The target is IscA, an iron-binding protein of iron-sulfur cluster assembly, here from Negativicutes.

Target sequence: MNIIIEPDARNYIMKKNKDKAITVTIARRPGGCCGGGCELQLPSVRLGIDPEKVQIYPKAVVEGINVYYVGDVAQRFKTVSVKLEKLLFLKKLIAAGK

The binder is an antibody Fv, with residues numbered sequentially along each chain rather than by an antibody scheme.

Starting design: VH: QVQLKESGPGLVAPSQSLSITCTVSGFSLTDDFHNWVRQPPGKGLEWLGMITGDGNTYYNSALKSRLSISKDNSKSQVFLKMNSLHTDDTARYYCARVDSSKREYWGQGTTLTVSS VL: DIQMTQSPASLSASVGETVTITCRASGNIDDDLAWYQQKQGKSPQLLVYYADKLRDGVPSRFSGSGSGTQYSLKINSLQPEDFGSYYCQHPDEEYSTFGGGTKLEIK

A model of the two together, with the target as the first chain:
Amino acid sequence: MNIIIEPDARNYIMKKNKDKAITVTIARRPGGCCGGGCELQLPSVRLGIDPEKVQIYPKAVVEGINVYYVGDVAQRFKTVSVKLEKLLFLKKLIAAGK
Amino acid sequence: QVQLKESGPGLVAPSQSLSITCTVSGFSLTDDFHNWVRQPPGKGLEWLGMITGDGNTYYNSALKSRLSISKDNSKSQVFLKMNSLHTDDTARYYCARVDSSKREYWGQGTTLTVSS
Amino acid sequence: DIQMTQSPASLSASVGETVTITCRASGNIDDDLAWYQQKQGKSPQLLVYYADKLRDGVPSRFSGSGSGTQYSLKINSLQPEDFGSYYCQHPDEEYSTFGGGTKLEIK
């Protein structure tokens, strides 16, 4: 699995989180199947370490960022990109996968 | 129109648990940030925590051991739970959101009194 | 975590006066600062975001300024509806922090 962290996202993580860490998981959304009832599985990112899950997640280091991820992310996506999006007065990390 | 409404128990004894529900109408929860903020009587605002559209949670570090935020997207509800209540937890509790249309909304708040 | 120190805690002023409220962050927040107004018995309302950007519908007599760790909200030519409490906030995904507030009272 290839992890790409865009410059704005990297700077945000380095500034905002003392552990220089993000956690990547799978989010489930409706859609993506004929006939309905199926779910899309997409990467989801949070700032920091999830303390309930850090013990069981694999870790990668990408450009000085500690990336924790659920194993299914590596199995489902060849590339995960992490970007910074701005919403009014909030900044939000977002993830996309291929 | 977008509305947020908090509902909770009003009066609770110390050491018990609080559960407050924020009901959101007019929008989906999947793309938004939902914040919880409280205000003790005559005092300032205190941020409690947040849940993202994807379900990630963040908490005020001083309160993290007692707080839990969750949501039910199908019911358009966000929940705040707080354990081990103390009289200092007496406050008005607000939910607030920022959505993808870049608008900010607050509920009217609900009062919690923690008293023996 | 970033701590926000807001001053003054209370302020008395007359209609028509100009007032300034300040907020200091314990570290650089890169203009990630919001200002809220809260009238008695009401929910807070966003006035300013990103330090100097007014939310739509906020009168131009309000202005935000500052950078780094030092920020200000200026209210020119106070109106009767401007009295109430004001809060700065560093709105952050991981940990959001409010200032202690400023109660603006009519003299």

The site on the target spans helical residues Tyr12, Lys15 and Lys16, strand residues Arg29, Ser44, Arg46 and Leu47, and the stretch from Glu85 to Ile94, where Leu88 and Phe89 form a loop between strands. Nothing here is measured in the laboratory: all structures and binding effects are computational predictions. Each candidate is built on and compared with the template, the best design up to that point.

## Candidate 1

Light-chain D92K replaces a CDR-L3 aspartate that lies against the target's Lys16 and forms a salt bridge with it. Predicted affinity falls, and the template stays. The complex cannot be modelled reliably, but the likely problem is that a positive charge now faces a lysine that previously had a negative partner.

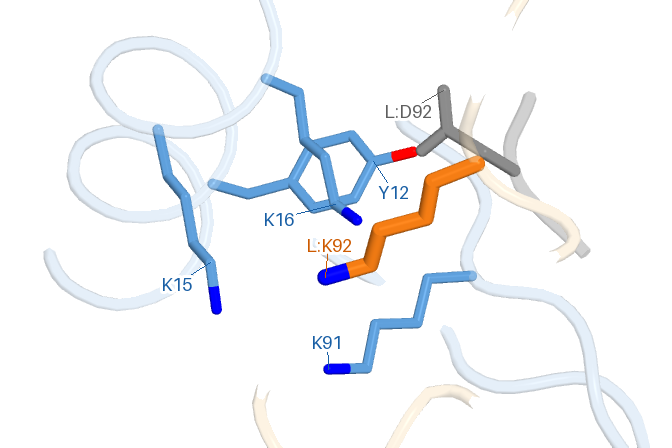
Light-chain D92K is laid onto the earlier pose near target Tyr12, Lys15, Lys16 and Lys91, with the old side chain gray, the new one orange and target residues blue. These views use one predicted model apiece and draw its polar contacts as dashes; the discussion ignores those that don't recur across predictions.

## Candidate 2

Light-chain D32E lengthens a CDR-L1 aspartate that forms salt bridges with the target's Lys16 and Lys91. Predicted binding is improved, and this becomes the template. Glu32 keeps both bridges, while heavy-chain Val98 loses contact with target Leu90. The extra methylene may let the carboxylate reach the lysines more comfortably, though the contacts alone do not explain the gain.

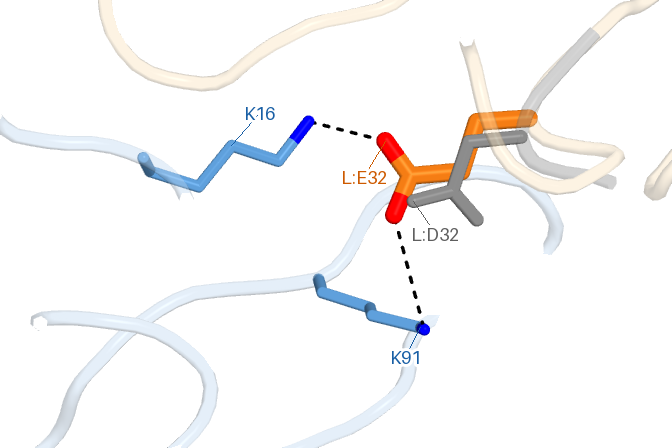
Light-chain D32E is shown with target Lys16 and Lys91.

## Candidate 3

Heavy-chain D32Y puts an aromatic ring in CDR-H1, replacing an aspartate with no persistent target contact. The candidate is a much poorer predicted binder and is set aside. No dependable pose emerges, so contacts offer no explanation. One possibility is that the ring disturbs the loop carrying heavy-chain Phe33, which touches target Leu87, Leu90 and Lys92.

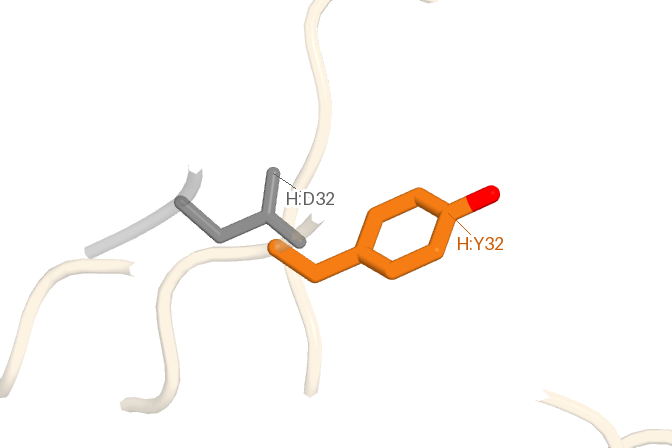
Heavy-chain D32Y is shown, with no target residue near enough to draw.

## Candidate 4

Heavy-chain N56D/K102D is combined with light-chain R55Y. In the template, Asn56 hydrogen-bonds to target Ser44, Lys102 rests against target Leu88, and Arg55 has no lasting contact. Predicted affinity rises, and all three substitutions are carried forward.

Asp56 keeps the Ser44 bond and adds a salt bridge to target Arg29. Asp102 stays against Leu88 and hydrogen-bonds to its backbone, while Tyr55 joins the packing around that leucine. Nearby contacts shift too: heavy-chain Asp31 loses a bridge to Arg29, and heavy-chain Asp54 trades its Ala27 and Ser44 contacts for a backbone hydrogen bond with Arg29. Removing two positive charges and adding two negative ones plausibly suits this basic surface, but no single substitution can be credited.

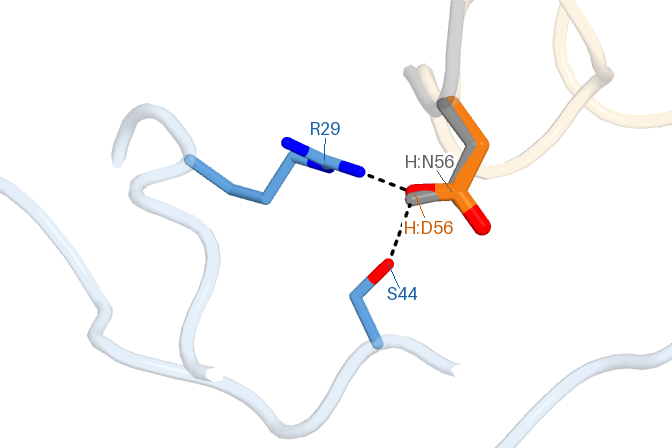
Heavy-chain N56D is shown with target Arg29 and Ser44, the old binder laid onto the new pose.

## Candidate 5

Heavy-chain Y58F/V98I alters a CDR-H2 tyrosine lying against target Arg46 and Lys92, and a CDR-H3 valine touching target Leu87, Leu88 and Leu90. Predicted binding is reduced, so the template is retained. Ile98 additionally reaches Phe89, but Phe58 keeps only Arg46. Heavy-chain Met50 also loses Lys92 and light-chain Ala34 loses Phe89, although heavy-chain Asp56 gains a bridge to Lys92. The tyrosine hydroxyl may help organize this polar region, but the pair does not separate the two effects.

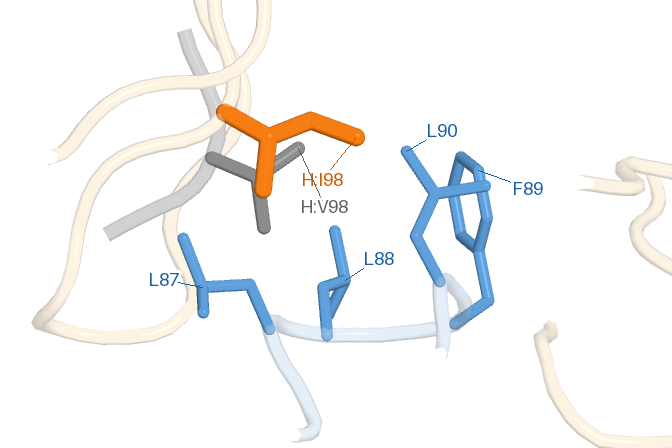
Heavy-chain V98I is shown with target Leu87, Leu88, Phe89 and Leu90.

## Candidate 6

Heavy-chain T52D/V98I comes with light-chain S96I. Thr52 sits against target Lys92, Val98 contacts the three leucines, and Ser96 makes no consistent target contact. Predicted affinity falls sharply, and none of these is kept. The modelled pose is too uncertain to interpret. A carboxylate at 52 or extra bulk at 96 could be hard to accommodate, but the cause is unresolved.

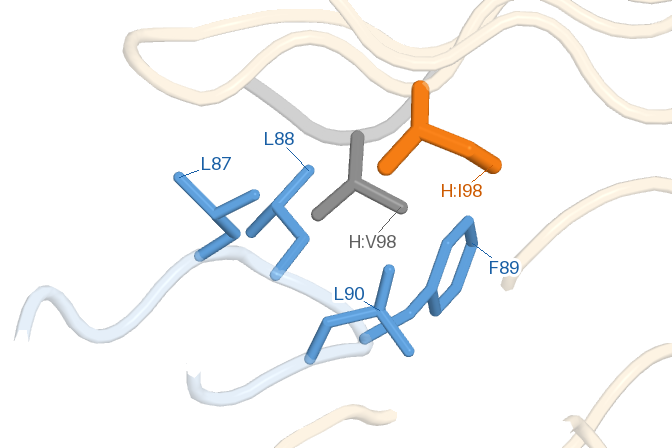
Heavy-chain V98I is shown beside target Leu87, Leu88, Phe89 and Leu90.

## Candidate 7

Heavy-chain V98I is paired with light-chain E93I. Val98 again starts against the leucines, while Glu93, in CDR-L3, hydrogen-bonds to target Tyr12, lies against target Lys92 and makes a backbone hydrogen bond with it. This is a much better predicted binder and becomes the template.

Ile98 contacts the whole run from Leu87 to Leu90, including Phe89. Ile93 gives up the hydrogen bonds and nestles against Lys91 and Lys92. A lysine has a long hydrocarbon stem beneath its charged tip, so it can make a good partner for a nonpolar side chain. In the heavy chain, Met50 moves from Lys92 to Leu90, Asp54 gains bridges to Arg29 and Lys92, and Asp56 releases Ser44. Better nonpolar packing is a likely reason for the gain, though neither isoleucine is tested alone, and Ile98 also appears in two poorer candidates.

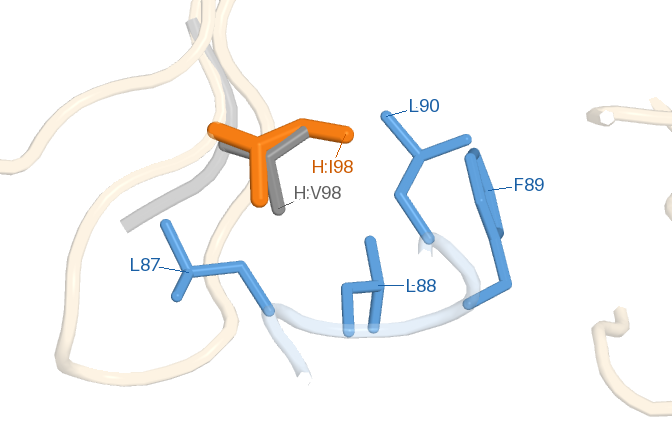
Heavy-chain V98I is drawn with target Leu87, Leu88, Phe89 and Leu90.

## Candidate 8

Heavy-chain S100L and light-chain E94V replace polar residues that only graze target Leu87 and Leu47, respectively. Predicted binding is greatly reduced, and the template stands. With no trustworthy pose, the cause is unclear. A nearby leucine evidently does not guarantee a useful hydrophobic contact, perhaps because these loop positions are better suited to facing water.

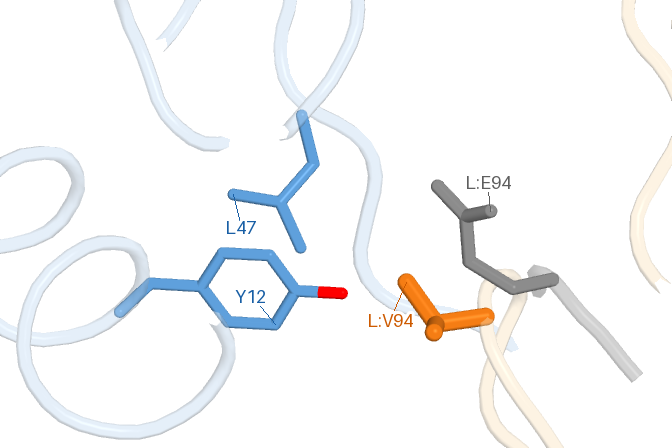
Light-chain E94V is shown with target Tyr12 and Leu47.

## Candidate 9

Heavy-chain D32Y/T52D/Y58F revisits three positions. Asp32 now brushes target Leu87, Thr52 rests on target Lys92, and Tyr58 touches both Arg46 and Lys92. Predicted affinity drops steeply, and the candidate is discarded. Tyr32 finds no stable partner, and Phe58 again keeps only Arg46. Asp52 forms a salt bridge with Lys92, but heavy-chain Asp56 loses its packing against that lysine and its bridge to Arg29, and heavy-chain Phe33 loses Glu85. The new bridge seems to come at the expense of the surrounding network.

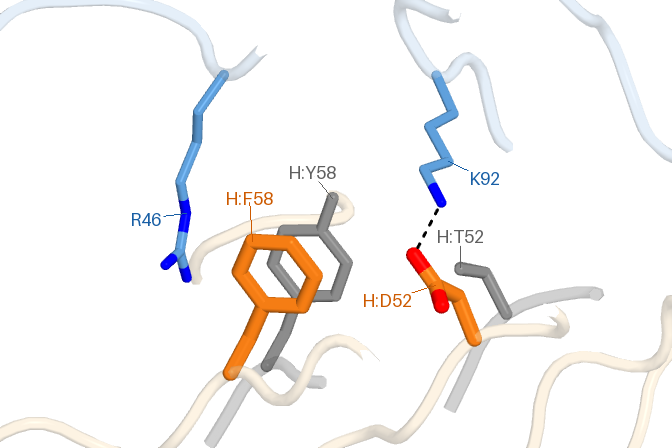
Heavy-chain Y58F and T52D are shown with target Arg46 and Lys92.

## Candidate 10

Heavy-chain D31R reverses the charge of a CDR-H1 residue in marginal contact with target Glu85 and Leu87. Predicted binding is essentially unchanged, so the template stays. Arg31 only skims Leu87 and forms no bridge with Glu85. This position is probably too peripheral for its charge to matter much.

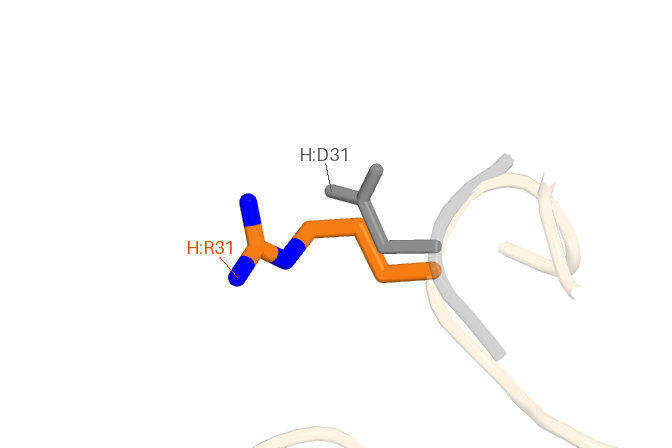
Heavy-chain D31R is shown, with no target residue close enough to draw.

## Candidate 11

Heavy-chain T52D, on its own, replaces the threonine lying against target Lys92. The result is a poorer predicted binder, which is not kept. Asp52 retains the contact and adds a salt bridge, yet heavy-chain Asp56 and Tyr58 lose their packing against Lys92, and heavy-chain Met50 loses Leu90. Since heavy-chain Asp54 and Asp56 already pair with this lysine in the template, another carboxylate probably crowds like charges together and displaces useful contacts. This may also contribute to the losses in candidates 6 and 9.

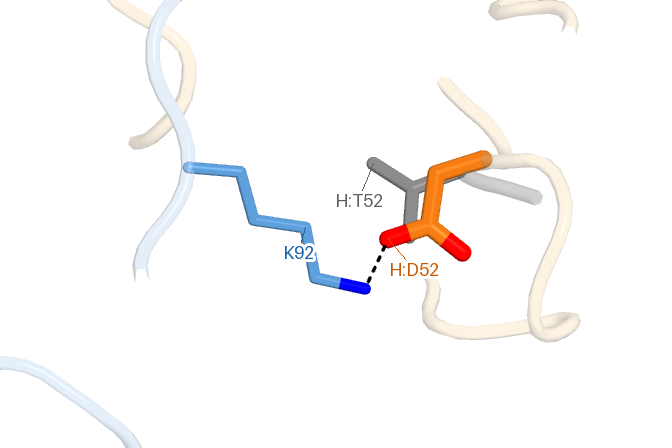
Heavy-chain T52D is shown with target Lys92.

## Candidate 12

Heavy-chain G55N is combined with light-chain D92N/E94R. Gly55 and Glu94 lightly touch target Arg29 and Leu47, respectively, and Asp92 forms its bridge with target Lys16. Predicted affinity falls, leaving the template in place. Asn55 has no regular contact, Arg94 remains marginal, and Asn92 loses the bridge and merely grazes Leu90. In the heavy chain, Asp54 loses its Arg29 bridge, and Thr57 and Tyr58 both release Arg46. Neutralizing position 92 is a plausible cause, consistent with candidate 1, but replacing a flexible glycine could also distort CDR-H2.

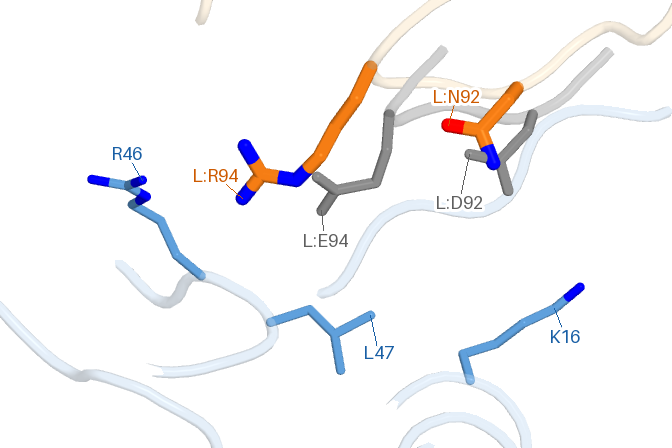
Light-chain D92N and E94R are shown with target Lys16, Arg46 and Leu47.

## Candidate 13

Heavy-chain D56E/T57D/Y58R changes consecutive CDR-H2 residues. Asp56 bridges target Arg29 and Lys92, Thr57 makes a backbone hydrogen bond with target Arg46, and Tyr58 lies against Arg46 and Lys92. Predicted binding is reduced, and the substitutions are dropped. Glu56 keeps only the Lys92 bridge, Asp57 loses contact, and Arg58 touches Arg46 but brings two positive charges close together. Repulsion and lost contacts probably both contribute. Lengthening an aspartate, favorable in candidate 2, brings no extra contact here.

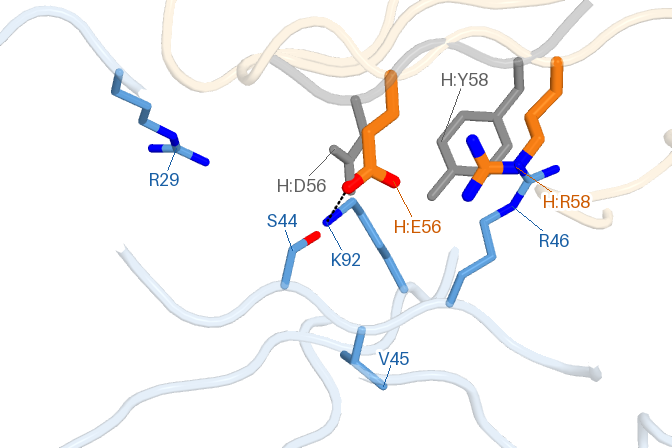
Heavy-chain D56E and Y58R are shown with target Arg29, Ser44, Val45, Arg46 and Lys92.

## Candidate 14

Heavy-chain D102G accompanies light-chain Y55M/I93E. Asp102 and Tyr55 both contact target Leu88, the aspartate also bonding to its backbone, and Ile93 rests against target Lys91 and Lys92. This candidate is a far poorer predicted binder, and the template holds. No reliable pose is obtained. Stripping contacts from around Leu88 while undoing the isoleucine packing probably weakens the hold on this stretch, though the individual costs are unknown.

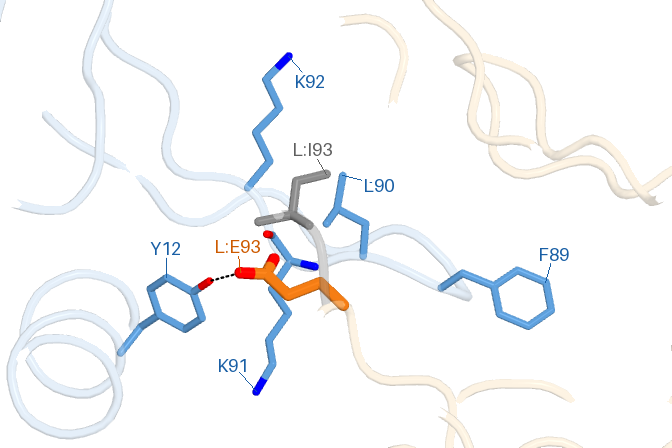
Light-chain I93E is shown with target Tyr12, Phe89, Leu90, Lys91 and Lys92.

## Candidate 15

Heavy-chain G53S and light-chain E94R replace a glycine with no sustained target contact and the glutamate that grazes target Leu47. Predicted affinity stays about level, and neither is adopted. Ser53 hydrogen-bonds to target Glu85, while Arg94 settles against Leu47 but approaches the like charge of Lys16. These effects may cancel, or each may simply be small.

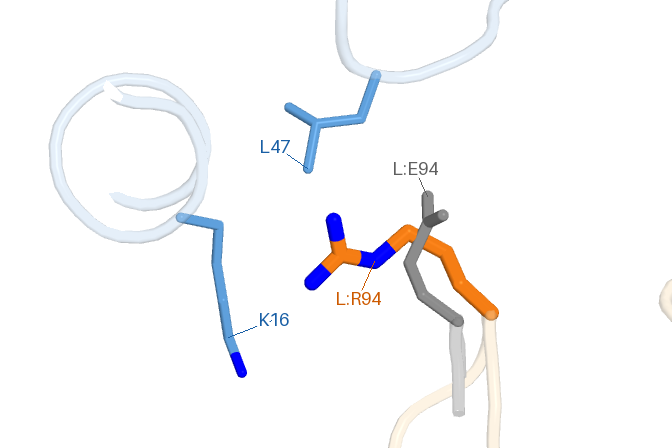
Light-chain E94R is shown with target Lys16 and Leu47.

## Candidate 16

Light-chain E94R now alone replaces the glutamate at the edge of target Leu47. Predicted binding is effectively unchanged, and the template remains. Arg94 makes fuller contact with Leu47, while heavy-chain Asp54 loses its bridge to target Arg29. This tolerance suggests that the loss in candidate 12 comes mainly from its other substitutions.

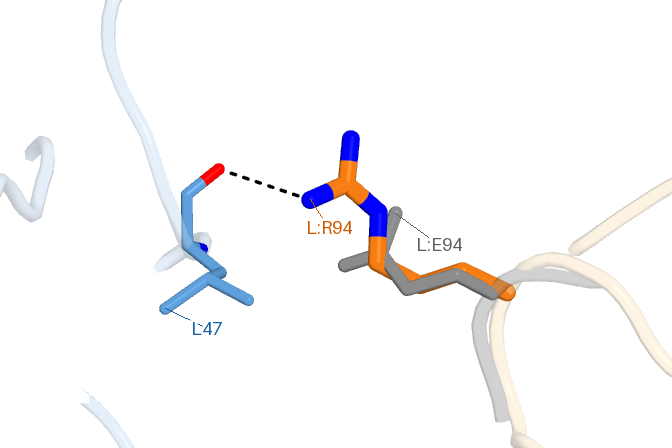
Light-chain E94R is shown with target Leu47.

## Candidate 17

Heavy-chain D31R joins light-chain E94R, replacing acidic residues that skim target Glu85 and Leu87, and target Leu47, respectively. The candidate is neither a better nor a poorer predicted binder, so the template is kept. Arg31 stays marginal, and Arg94 lies against Leu47, close to Lys16. Tolerance of both reversals suggests that the placement of charges matters more than their total.

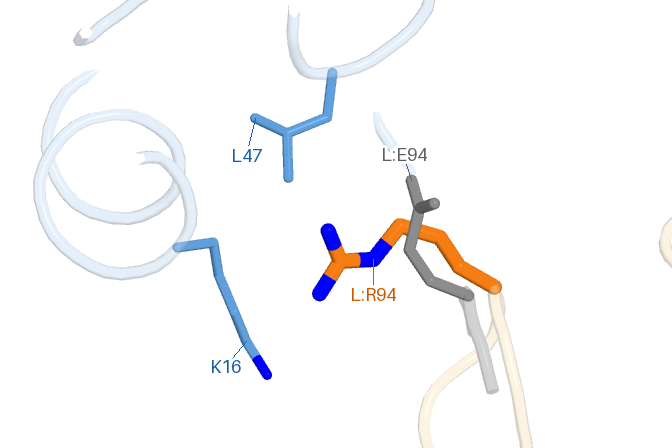
Light-chain E94R is drawn beside target Lys16 and Leu47.

## What this target wants

The best design is candidate 7, carrying heavy-chain N56D/V98I/K102D and light-chain D32E/R55Y/E93I. It is a much better predicted binder than the start, with moderate confidence in the modelled interface.

Final design: VH: QVQLKESGPGLVAPSQSLSITCTVSGFSLTDDFHNWVRQPPGKGLEWLGMITGDGDTYYNSALKSRLSISKDNSKSQVFLKMNSLHTDDTARYYCARIDSSDREYWGQGTTLTVSS VL: DIQMTQSPASLSASVGETVTITCRASGNIDDELAWYQQKQGKSPQLLVYYADKLYDGVPSRFSGSGSGTQYSLKINSLQPEDFGSYYCQHPDIEYSTFGGGTKLEIK

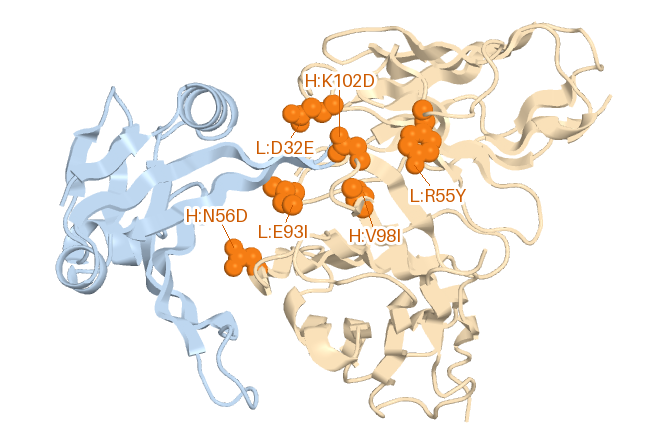
The whole final complex is shown with the target pale blue, the binder pale orange, and side chains that differ from the start as orange spheres.

The predictions favor nonpolar and aromatic side chains around the target's Leu87 to Leu90 stretch. Heavy-chain Phe33, Met50 and Ile98 and light-chain Ala34, Leu46, Tyr49, Tyr50, Tyr55 and Pro91 provide this enclosure, with heavy-chain Asp102 and light-chain Tyr50 bonding to the Leu88 backbone. Light-chain Ile93 extends the packing to Lys91 and Lys92.

Around this core, they favor well-placed carboxylates: light-chain Asp30 for Lys15, Glu32 for Lys16 and Lys91, and Asp92 for Lys16, plus heavy-chain Asp54 and Asp56 for Arg29 and Lys92. They also favor retaining neutral heavy-chain Thr52 beside Lys92, and heavy-chain Thr57 and Tyr58 along Arg46.

The clearest things to avoid are lysine at light-chain 92, aspartate at heavy-chain 52 and tyrosine at heavy-chain 32. Replacing heavy-chain Tyr58, or making heavy-chain 100 and light-chain 94 hydrophobic, is also disfavored, though only tested in combinations. Arginine at heavy-chain 31 or light-chain 94 is tolerated without predicted benefit.